# Nanobody side chains at the surface of a Listeria DUF7674 protein

The target, a DUF7674 family protein from Listeria: MELHYETINLTVDEIFPEINKYTKSSEQKKLSAELGDSPYFYFPALWMLLNLTLTEKDFNNTLRDRIFTFMEEMAISEDKRVVELVTVEMLEPIFGLDFETYQEVTKKFLLSHVKRFIKSKKSFLKSQIIYYDLINQLF

The starting binder, a 117-residue nanobody: QVQLQESGGGLVQAGGSLRLSCKASGIIFFIKYMTWYRQAPGKERELVALIFRNGTAKTVDSVKGRFTISRDNVQNTVYLEMNNLKPEDTAVYYCNAFISFEFRNYWGQGTQVTVSS

Folding the sequences together gives this model.
Amino acid sequence: MELHYETINLTVDEIFPEINKYTKSSEQKKLSAELGDSPYFYFPALWMLLNLTLTEKDFNNTLRDRIFTFMEEMAISEDKRVVELVTVEMLEPIFGLDFETYQEVTKKFLLSHVKRFIKSKKSFLKSQIIYYDLINQLF
Amino acid sequence: QVQLQESGGGLVQAGGSLRLSCKASGIIFFIKYMTWYRQAPGKERELVALIFRNGTAKTVDSVKGRFTISRDNVQNTVYLEMNNLKPEDTAVYYCNAFISFEFRNYWGQGTQVTVSS
Repeated sequence: MELHYETINLTVDEIFPEINKYTKSSEQKKLSAELGDSPYFYFPALWMLLNLTLTEKDFNNTLRDRIFTFMEEMAISEDKRVVELVTVEMLEPIFGLDFETYQEVTKKFLLSHVKRFIKSKKSFLKSQIIYYDLINQLF
Repeated sequence: QVQLQESGGGLVQAGGSLRLSCKASGIIFFIKYMTWYRQAPGKERELVALIFRNGTAKTVDSVKGRFTISRDNVQNTVYLEMNNLKPEDTAVYYCNAFISFEFRNYWGQGTQVTVSS
């Protein structure tokens, strides 16, 4: 799929109608109305939807897999703004998951490019005191 | 968890200036953007300005040209510079930080700004 920054909010709305069913993004909608649209206002809702698929037992494995596939599609985009968007809004938050969920995600659900990114970022974040503090706070 | 400490509020004459500060601490690496809101008595809380982690700033039209949001990455502090203040700017100003992996907003306790005519 060819993804472009200027239209990615429309693509997400089309591919993931579940966002409107399962998430309440009223604060993000208010931000868009007051400040103009930005993918950075929409993608927290997609992250919330992913988190529901990971933390609610048997919630929707098909939806989970679709979101990880979309993250892989974004990560390989030729549009560097799309790569930055997925990095900030979807990939970095993986390090904020509780340890059990983080292990499950990294072992089972990441596709090749996202997996490579997470491995490289984990090494960088281990050199940062924030990563160790976050892990301890979550366990 | 993130802690926000606001400061810089007070009483000023119309046409005057104030600079609000919001210092963030805790797991601040995951803050996606920080936002100033305000709430006047009997009114709903309203957005004022937002700044992304990369420094891109946005302000609502009602304060555009008078208010500027900025950040200091060394001190982990976000500022709201308010110029040409008007009585209608009187409100409690709240700092907010959004952390997407928790899908959670963190709020400061607010700082009072009072603009007398």

The site is mostly helical. It includes the target's hydrophobic L31, L35, Y40, F41, P44, W47 and M48, and a partly acidic stretch from E84 to G96. All three of the nanobody's binding loops (CDR1, CDR2 and CDR3) reach it, as does framework residue L47. Residues are numbered sequentially along each chain, not by an antibody scheme.

Every structure and every change in binding here comes from computation, not experiment. Each trial is compared with the current lead, the best design so far, which is initially the starting binder. Swaps always refer to the binder.

## CDR1 and CDR2

Problem 1. What do Y33I in CDR1 and F52D in CDR2 do together?

Solution. The pair is predicted to be strongly deleterious. In the current lead, Y33 rests on the target's L31, and F52 on its Y40 and F41. The variant cannot be placed reliably, so its contacts are unknown. Aspartate probably suits an aromatic patch poorly, but either swap could be responsible.

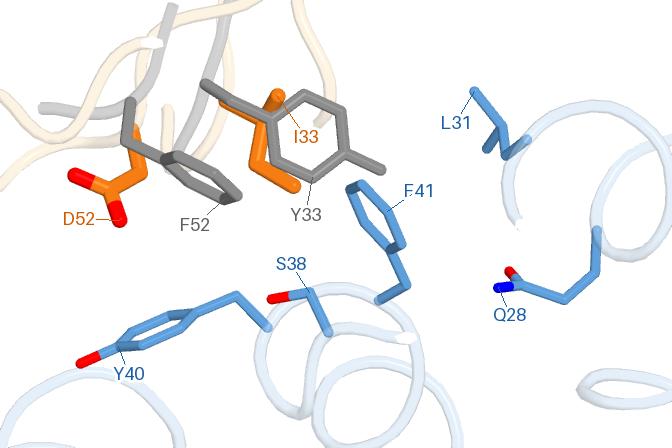
F52D and Y33I near the target's Q28, L31, Y40 and F41, with old side chains gray, new ones orange and target residues blue. Here and below, any dashes link polar atoms that lie close in one sampled model; the text counts only contacts that most of the models share.

Problem 2. How does F29K in CDR1 fare alongside F52W?

Solution. Predicted binding is weaker. The binder shifts, and position 29 moves from the target's L125 to Y131. W52 keeps the target's F41 but loses Y40. Binder residues K32 and R53 both lose salt bridges to E92, although K32 finds E89. The larger ring may fit badly, but its effect is not isolated.

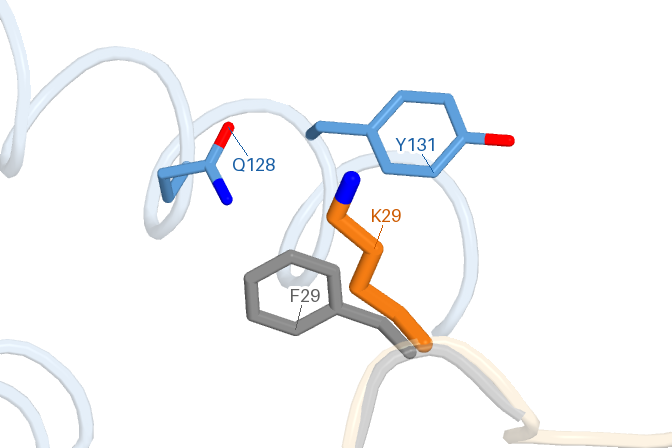
F29K near the target's Q128 and Y131, with the old binder laid onto the new pose.

Problem 3. What follows from F52G alone?

Solution. Predicted binding is far weaker. Glycine removes the ring that lies against the target's Y40 and F41, and no dependable pose emerges. This single swap suggests that the ring helps anchor the binder.

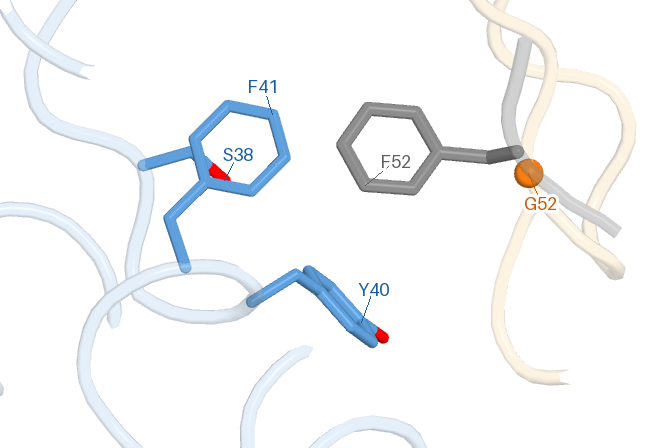
F52G beside the target's S38, Y40 and F41.

Problem 4. What is the effect of F29Y with T56I in CDR2?

Solution. The pair is predicted to be beneficial. Position 29 leaves the target's L125 to pack on F124 and Q128, with a hydrogen bond to Q128. Position 56 makes no lasting contact before or after. Meanwhile, the binder's K32 trades its salt bridge with E92 for one with E89. Tyrosine's combination of ring and hydroxyl is a plausible cause, though T56I may contribute. Both swaps enter the current lead.

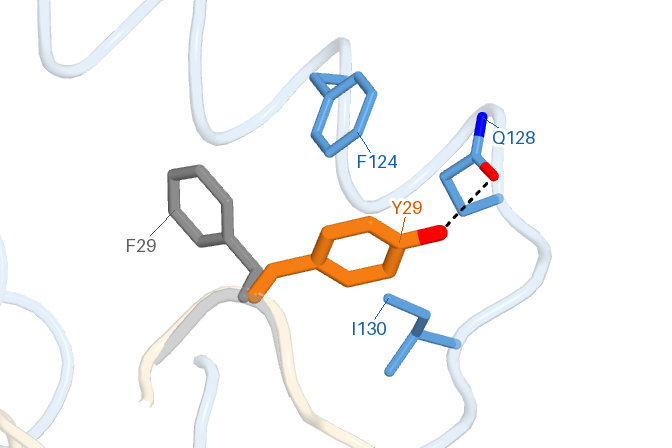
F29Y near the target's F124, Q128 and I130, with the old binder laid onto the new pose.

## Around the target's E89 and E92

Problem 5. Does S100R in CDR3 change predicted binding?

Solution. The swap is predicted to be neutral. S100 hydrogen-bonds to the target's E92. Arginine instead forms a salt bridge and a backbone hydrogen bond with E89, and lies against P93. The new contacts may only repay the lost bond and the cost of restraining a long side chain. The current lead keeps serine.

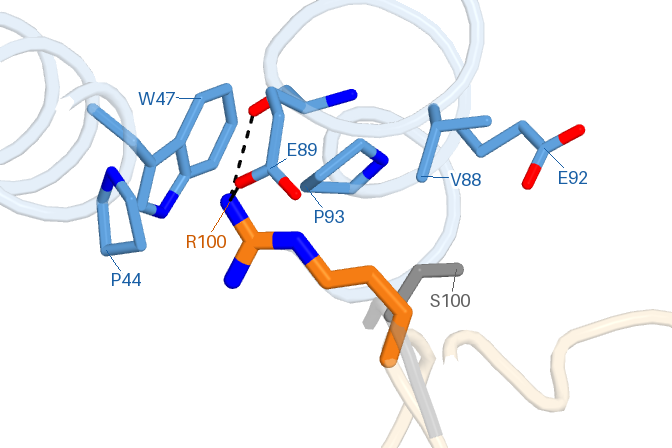
S100R among the target's P44, W47, E89, E92 and P93.

Problem 6. What happens with K32Q in CDR1 and L50F in CDR2?

Solution. A large loss of binding is predicted. K32 contacts the target's V88 and pairs with E89, while L50 sits against L35 and F41. The variant has no trustworthy pose. Glutamine cannot form the salt bridge and phenylalanine may crowd its neighbours, but these effects cannot be separated.

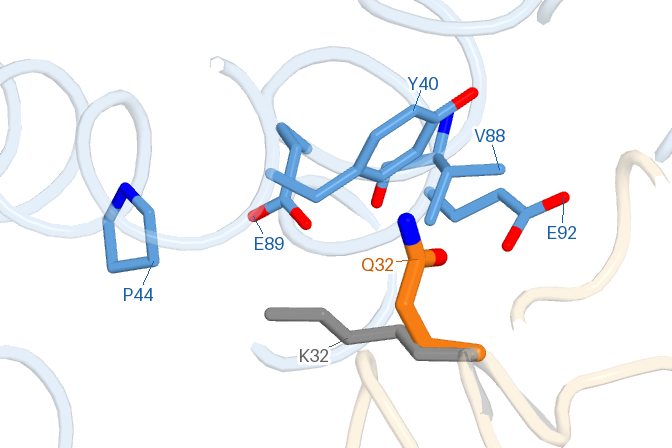
K32Q near the target's V88, E89 and E92, with the variant laid onto the earlier design's pose.

Problem 7. How does R53P in CDR2 fare?

Solution. It is predicted to be strongly deleterious. R53 forms a salt bridge with the target's E92, whereas proline holds no stable contact. The pose moves, taking the binder's K58 off F41 and its F103 off W47. Both the missing charge and proline's constraint on the loop could matter.

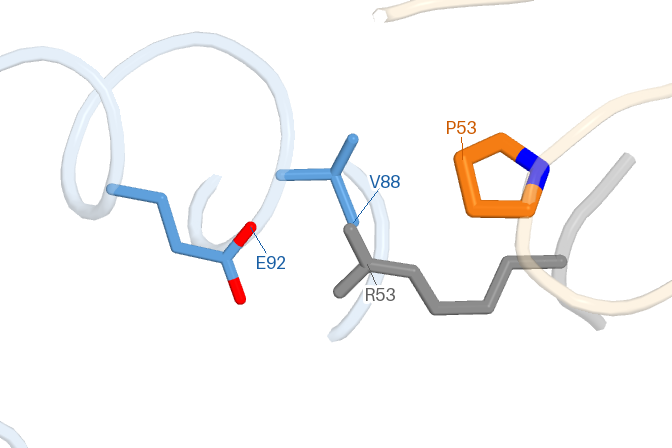
R53P near the target's V88 and E92.

## Hydrophobic contacts across the loops

Problem 8. What comes of combining F30Y in CDR1 with F52Y?

Solution. Predicted binding falls sharply. F30 lies against the target's E92, F95 and L125, and F52 against Y40 and F41. Each swap adds only a hydroxyl, yet the variant cannot be positioned with confidence. One or both sites may lack room or a partner for that polar group.

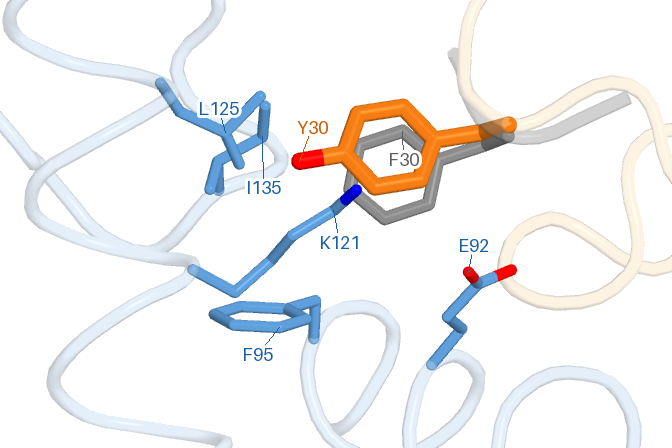
F30Y near the target's E92, F95 and L125, with the variant laid onto the earlier design's pose.

Problem 9. What does F52Q do by itself?

Solution. Predicted binding is much weaker. Glutamine replaces the ring on the target's Y40 and F41 with a flexible polar group, and no reliable pose results. Every variant tried here is consistent with a preference for phenylalanine's size and nonpolar face, although only glycine and glutamine are tested alone.

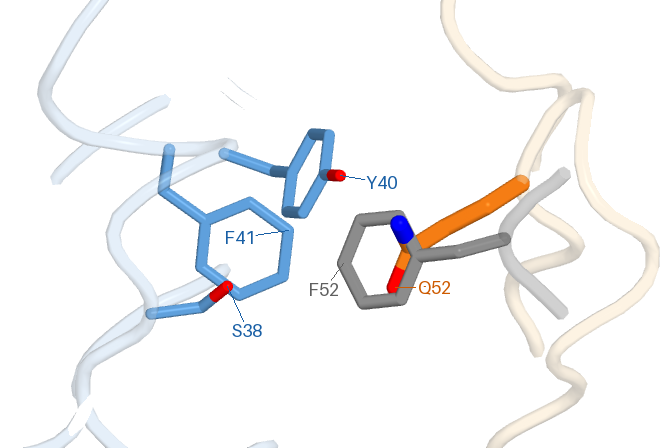
F52Q beside the target's S38, Y40 and F41.

Problem 10. What is the effect of N54R in CDR2 with F103R in CDR3?

Solution. Together they are predicted to be deleterious. Position 54 exchanges a hydrogen bond to the target's E84 for a salt bridge. F103 packs against the target's W47, which R103 only grazes. Lost hydrophobic packing may outweigh the new charge pair, though neither swap is isolated.

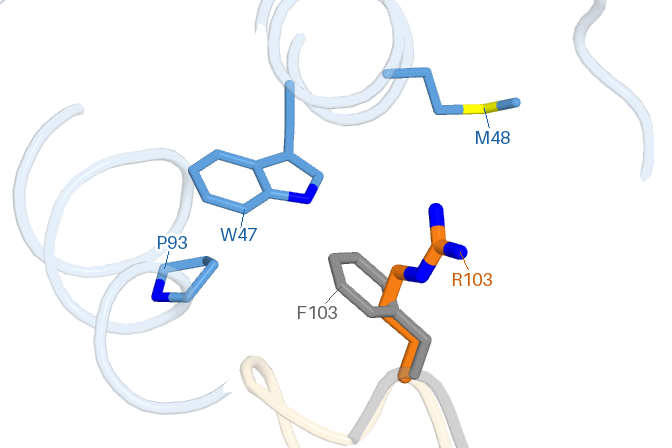
F103R near the target's W47, M48 and P93.

Problem 11. How do I27A in CDR1 and L50I fare together?

Solution. Predicted binding is far weaker. I27 only brushes the target's I130, and alanine loses that touch. I50 still meets the target's L35 and F41. Elsewhere, the binder's F30 leaves F95 and its K58 gains a bond to the D37 backbone. These modest changes do not explain so large a loss.

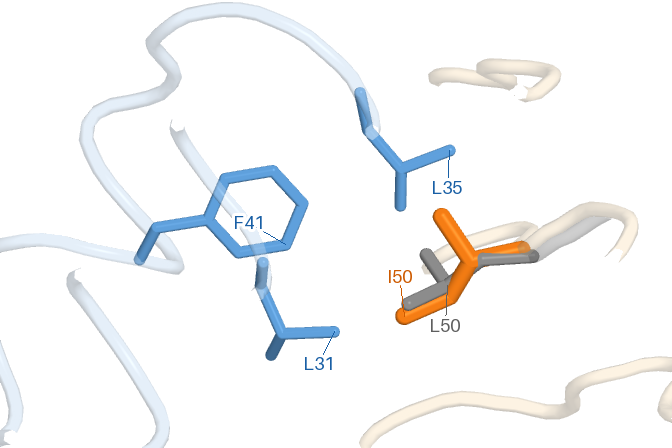
L50I against the target's L31, L35 and F41.

## The target's surface from L35 to W47

Problem 12. What follows from K32F?

Solution. Stronger binding is predicted. Lysine's salt bridge to the target's E89 disappears, and phenylalanine packs against P44, W47, E89 and P93. The binder shifts, bringing its Y33 onto F41, its F52 onto S38 and its Y37 into a hydrogen bond with E27. Its Y29 leaves F124, and its F30 leaves E92 and F95. Covering two prolines and a tryptophan with a ring appears to be worth more than the charge pair. K32F joins the current lead.

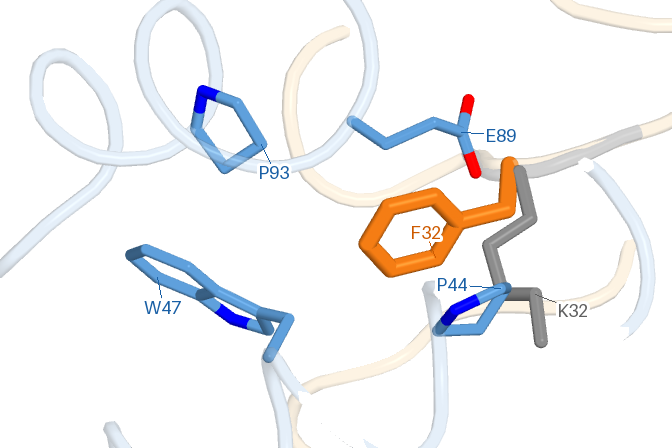
K32F among the target's P44, W47, E89 and P93, with the old binder laid onto the new pose.

Problem 13. What does K58Y in CDR2 do?

Solution. The swap is predicted to be strongly deleterious. K58 touches the target's L35 and hydrogen-bonds to its backbone. Tyrosine keeps the packing but loses the bond, and the binder's F52 comes off S38. Lysine's flexible reach and amino group probably suit this backbone site better than a rigid ring.

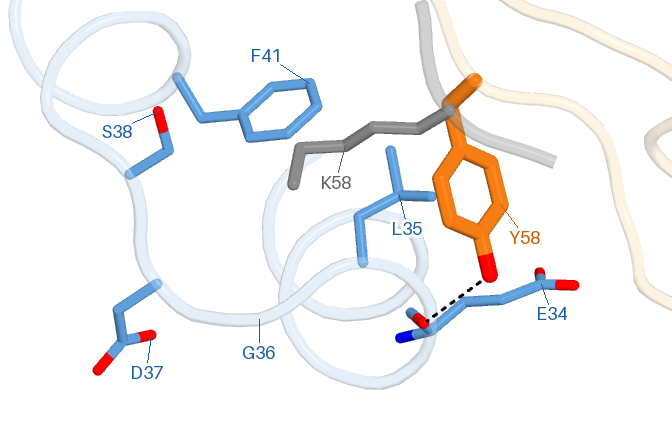
K58Y near the target's E34, L35, G36 and D37.

Problem 14. How does F32Q fare with N54A?

Solution. Predicted binding weakens. Of the four target residues that F32 touches, glutamine retains only P44. A54 still packs on the target's Y40 and V88, but cannot make asparagine's hydrogen bond to Y40. Either loss could contribute.

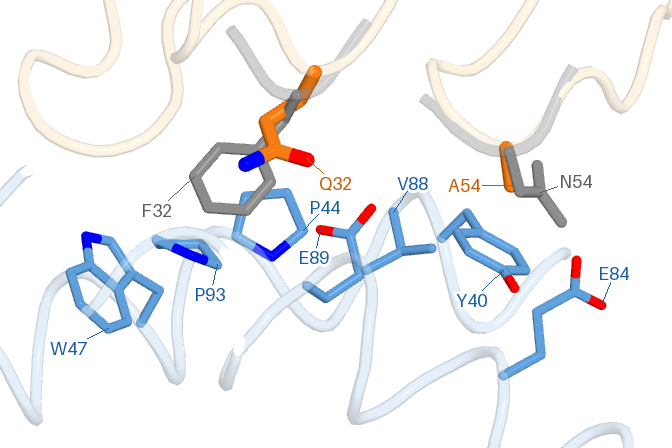
F32Q and N54A near the target's Y40, P44, W47, V88, E89 and P93.

Problem 15. What about F32W with N54A?

Solution. This pair is predicted to be deleterious. W32 keeps the target's P44 and W47 but loses E89 and P93, while A54 again lacks the bond to Y40. Phenylalanine may fit best at position 32, but the shared N54A swap could account for both this result and the previous one.

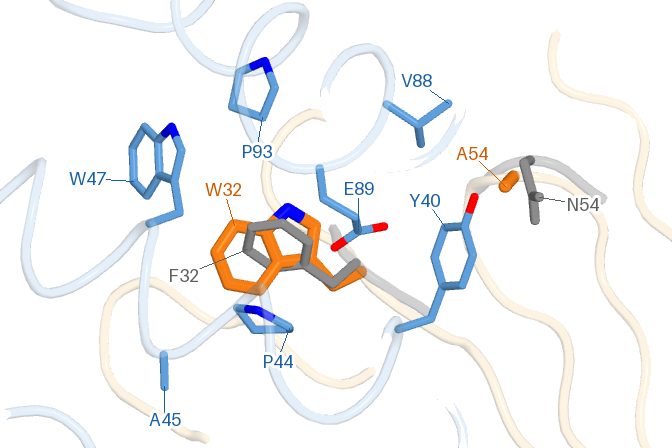
F32W and N54A near the target's Y40, P44, W47, V88, E89 and P93.

## CDR3 beside the target's M48

Problem 16. Does F103L change predicted binding?

Solution. Predicted binding is about the same. In the current lead, F103 now rests on the target's Y22, A45 and M48. Leucine keeps M48 and trades the other two for P44, while the binder's F30 regains E92. A nonpolar side chain without a ring seems adequate here. The current lead is unchanged.

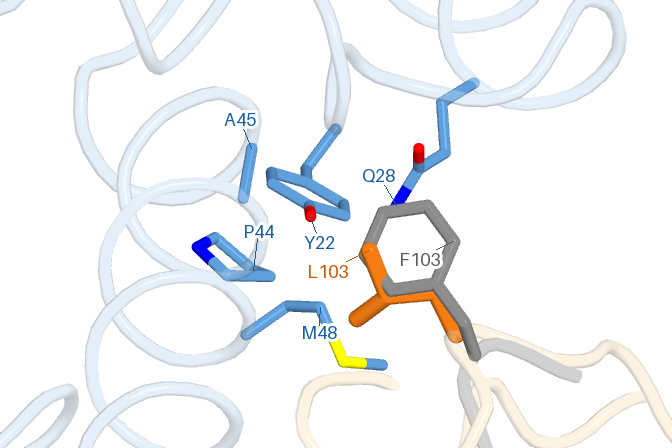
F103L near the target's Y22, P44, A45 and M48.

Problem 17. What is the effect of I28T in CDR1 with F103W?

Solution. The combination is predicted to be beneficial. Position 28 has no persistent target contact in either form. W103 keeps the target's Y22, A45 and M48 and adds Q28 and P44. The binder's Y33 gains a hydrogen bond to Q28, while its Y37 loses one to E27. Tryptophan's broader surface is the likelier cause, though I28T is not ruled out. Both swaps enter the current lead.

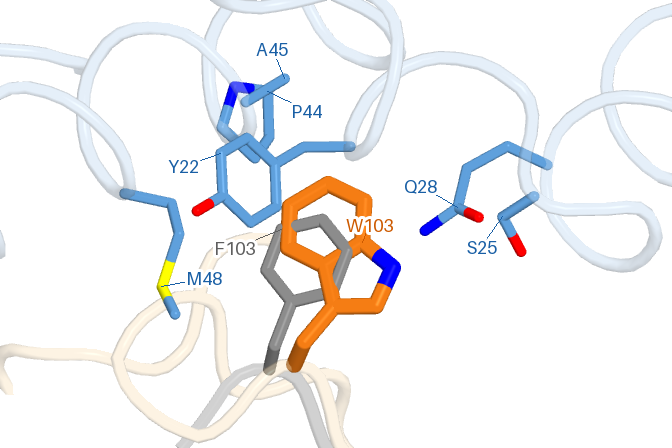
F103W among the target's Y22, Q28, P44, A45 and M48.

## The resulting design

The best design overall carries I28T, F29Y, K32F, T56I and F103W. Its predicted binding is far stronger than the starting binder's, and its interface is modelled with confidence.

Its sequence: QVQLQESGGGLVQAGGSLRLSCKASGITYFIFYMTWYRQAPGKERELVALIFRNGIAKTVDSVKGRFTISRDNVQNTVYLEMNNLKPEDTAVYYCNAFISFEWRNYWGQGTQVTVSS

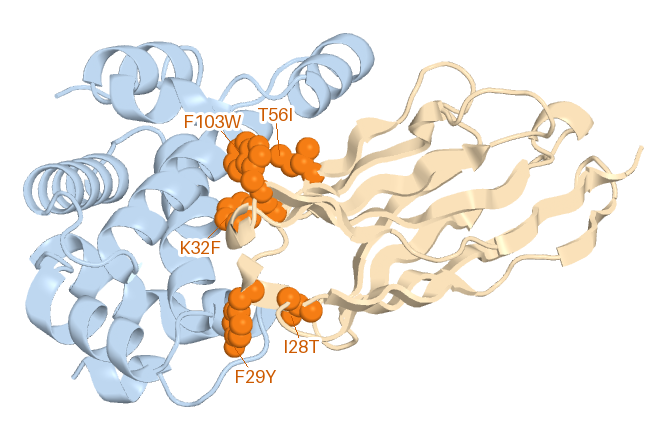
The whole final complex, with the target pale blue, the binder pale orange and side chains that differ from the start as orange spheres.

## What this target wants from a binder

The predictions favor broad aromatic packing. The clearest cases are the binder's F52 on the target's Y40 and F41, and its F32 on P44, W47 and P93. Position 103 appears to suit a large hydrophobic residue near M48, with tryptophan in the best design. The binder's Y29 and F30 end up covering the target's P93, F95, G96 and Y131 region, while its Y33, L47 and L50 meet the L31 and L35 helix.

Polar contacts supplement that packing. The predictions favor keeping the binder's R53 for the target's E92 and its K58 beside L35. They more tentatively support N54, which bonds to the target's Y40 and E84.

They argue against small or polar replacements at binder position 52, proline at 53 and tyrosine at 58. Changes at 30 and 50 deserve caution, although they are tested only in pairs. Adding arginine for an extra salt bridge brings no predicted gain in either trial that includes it.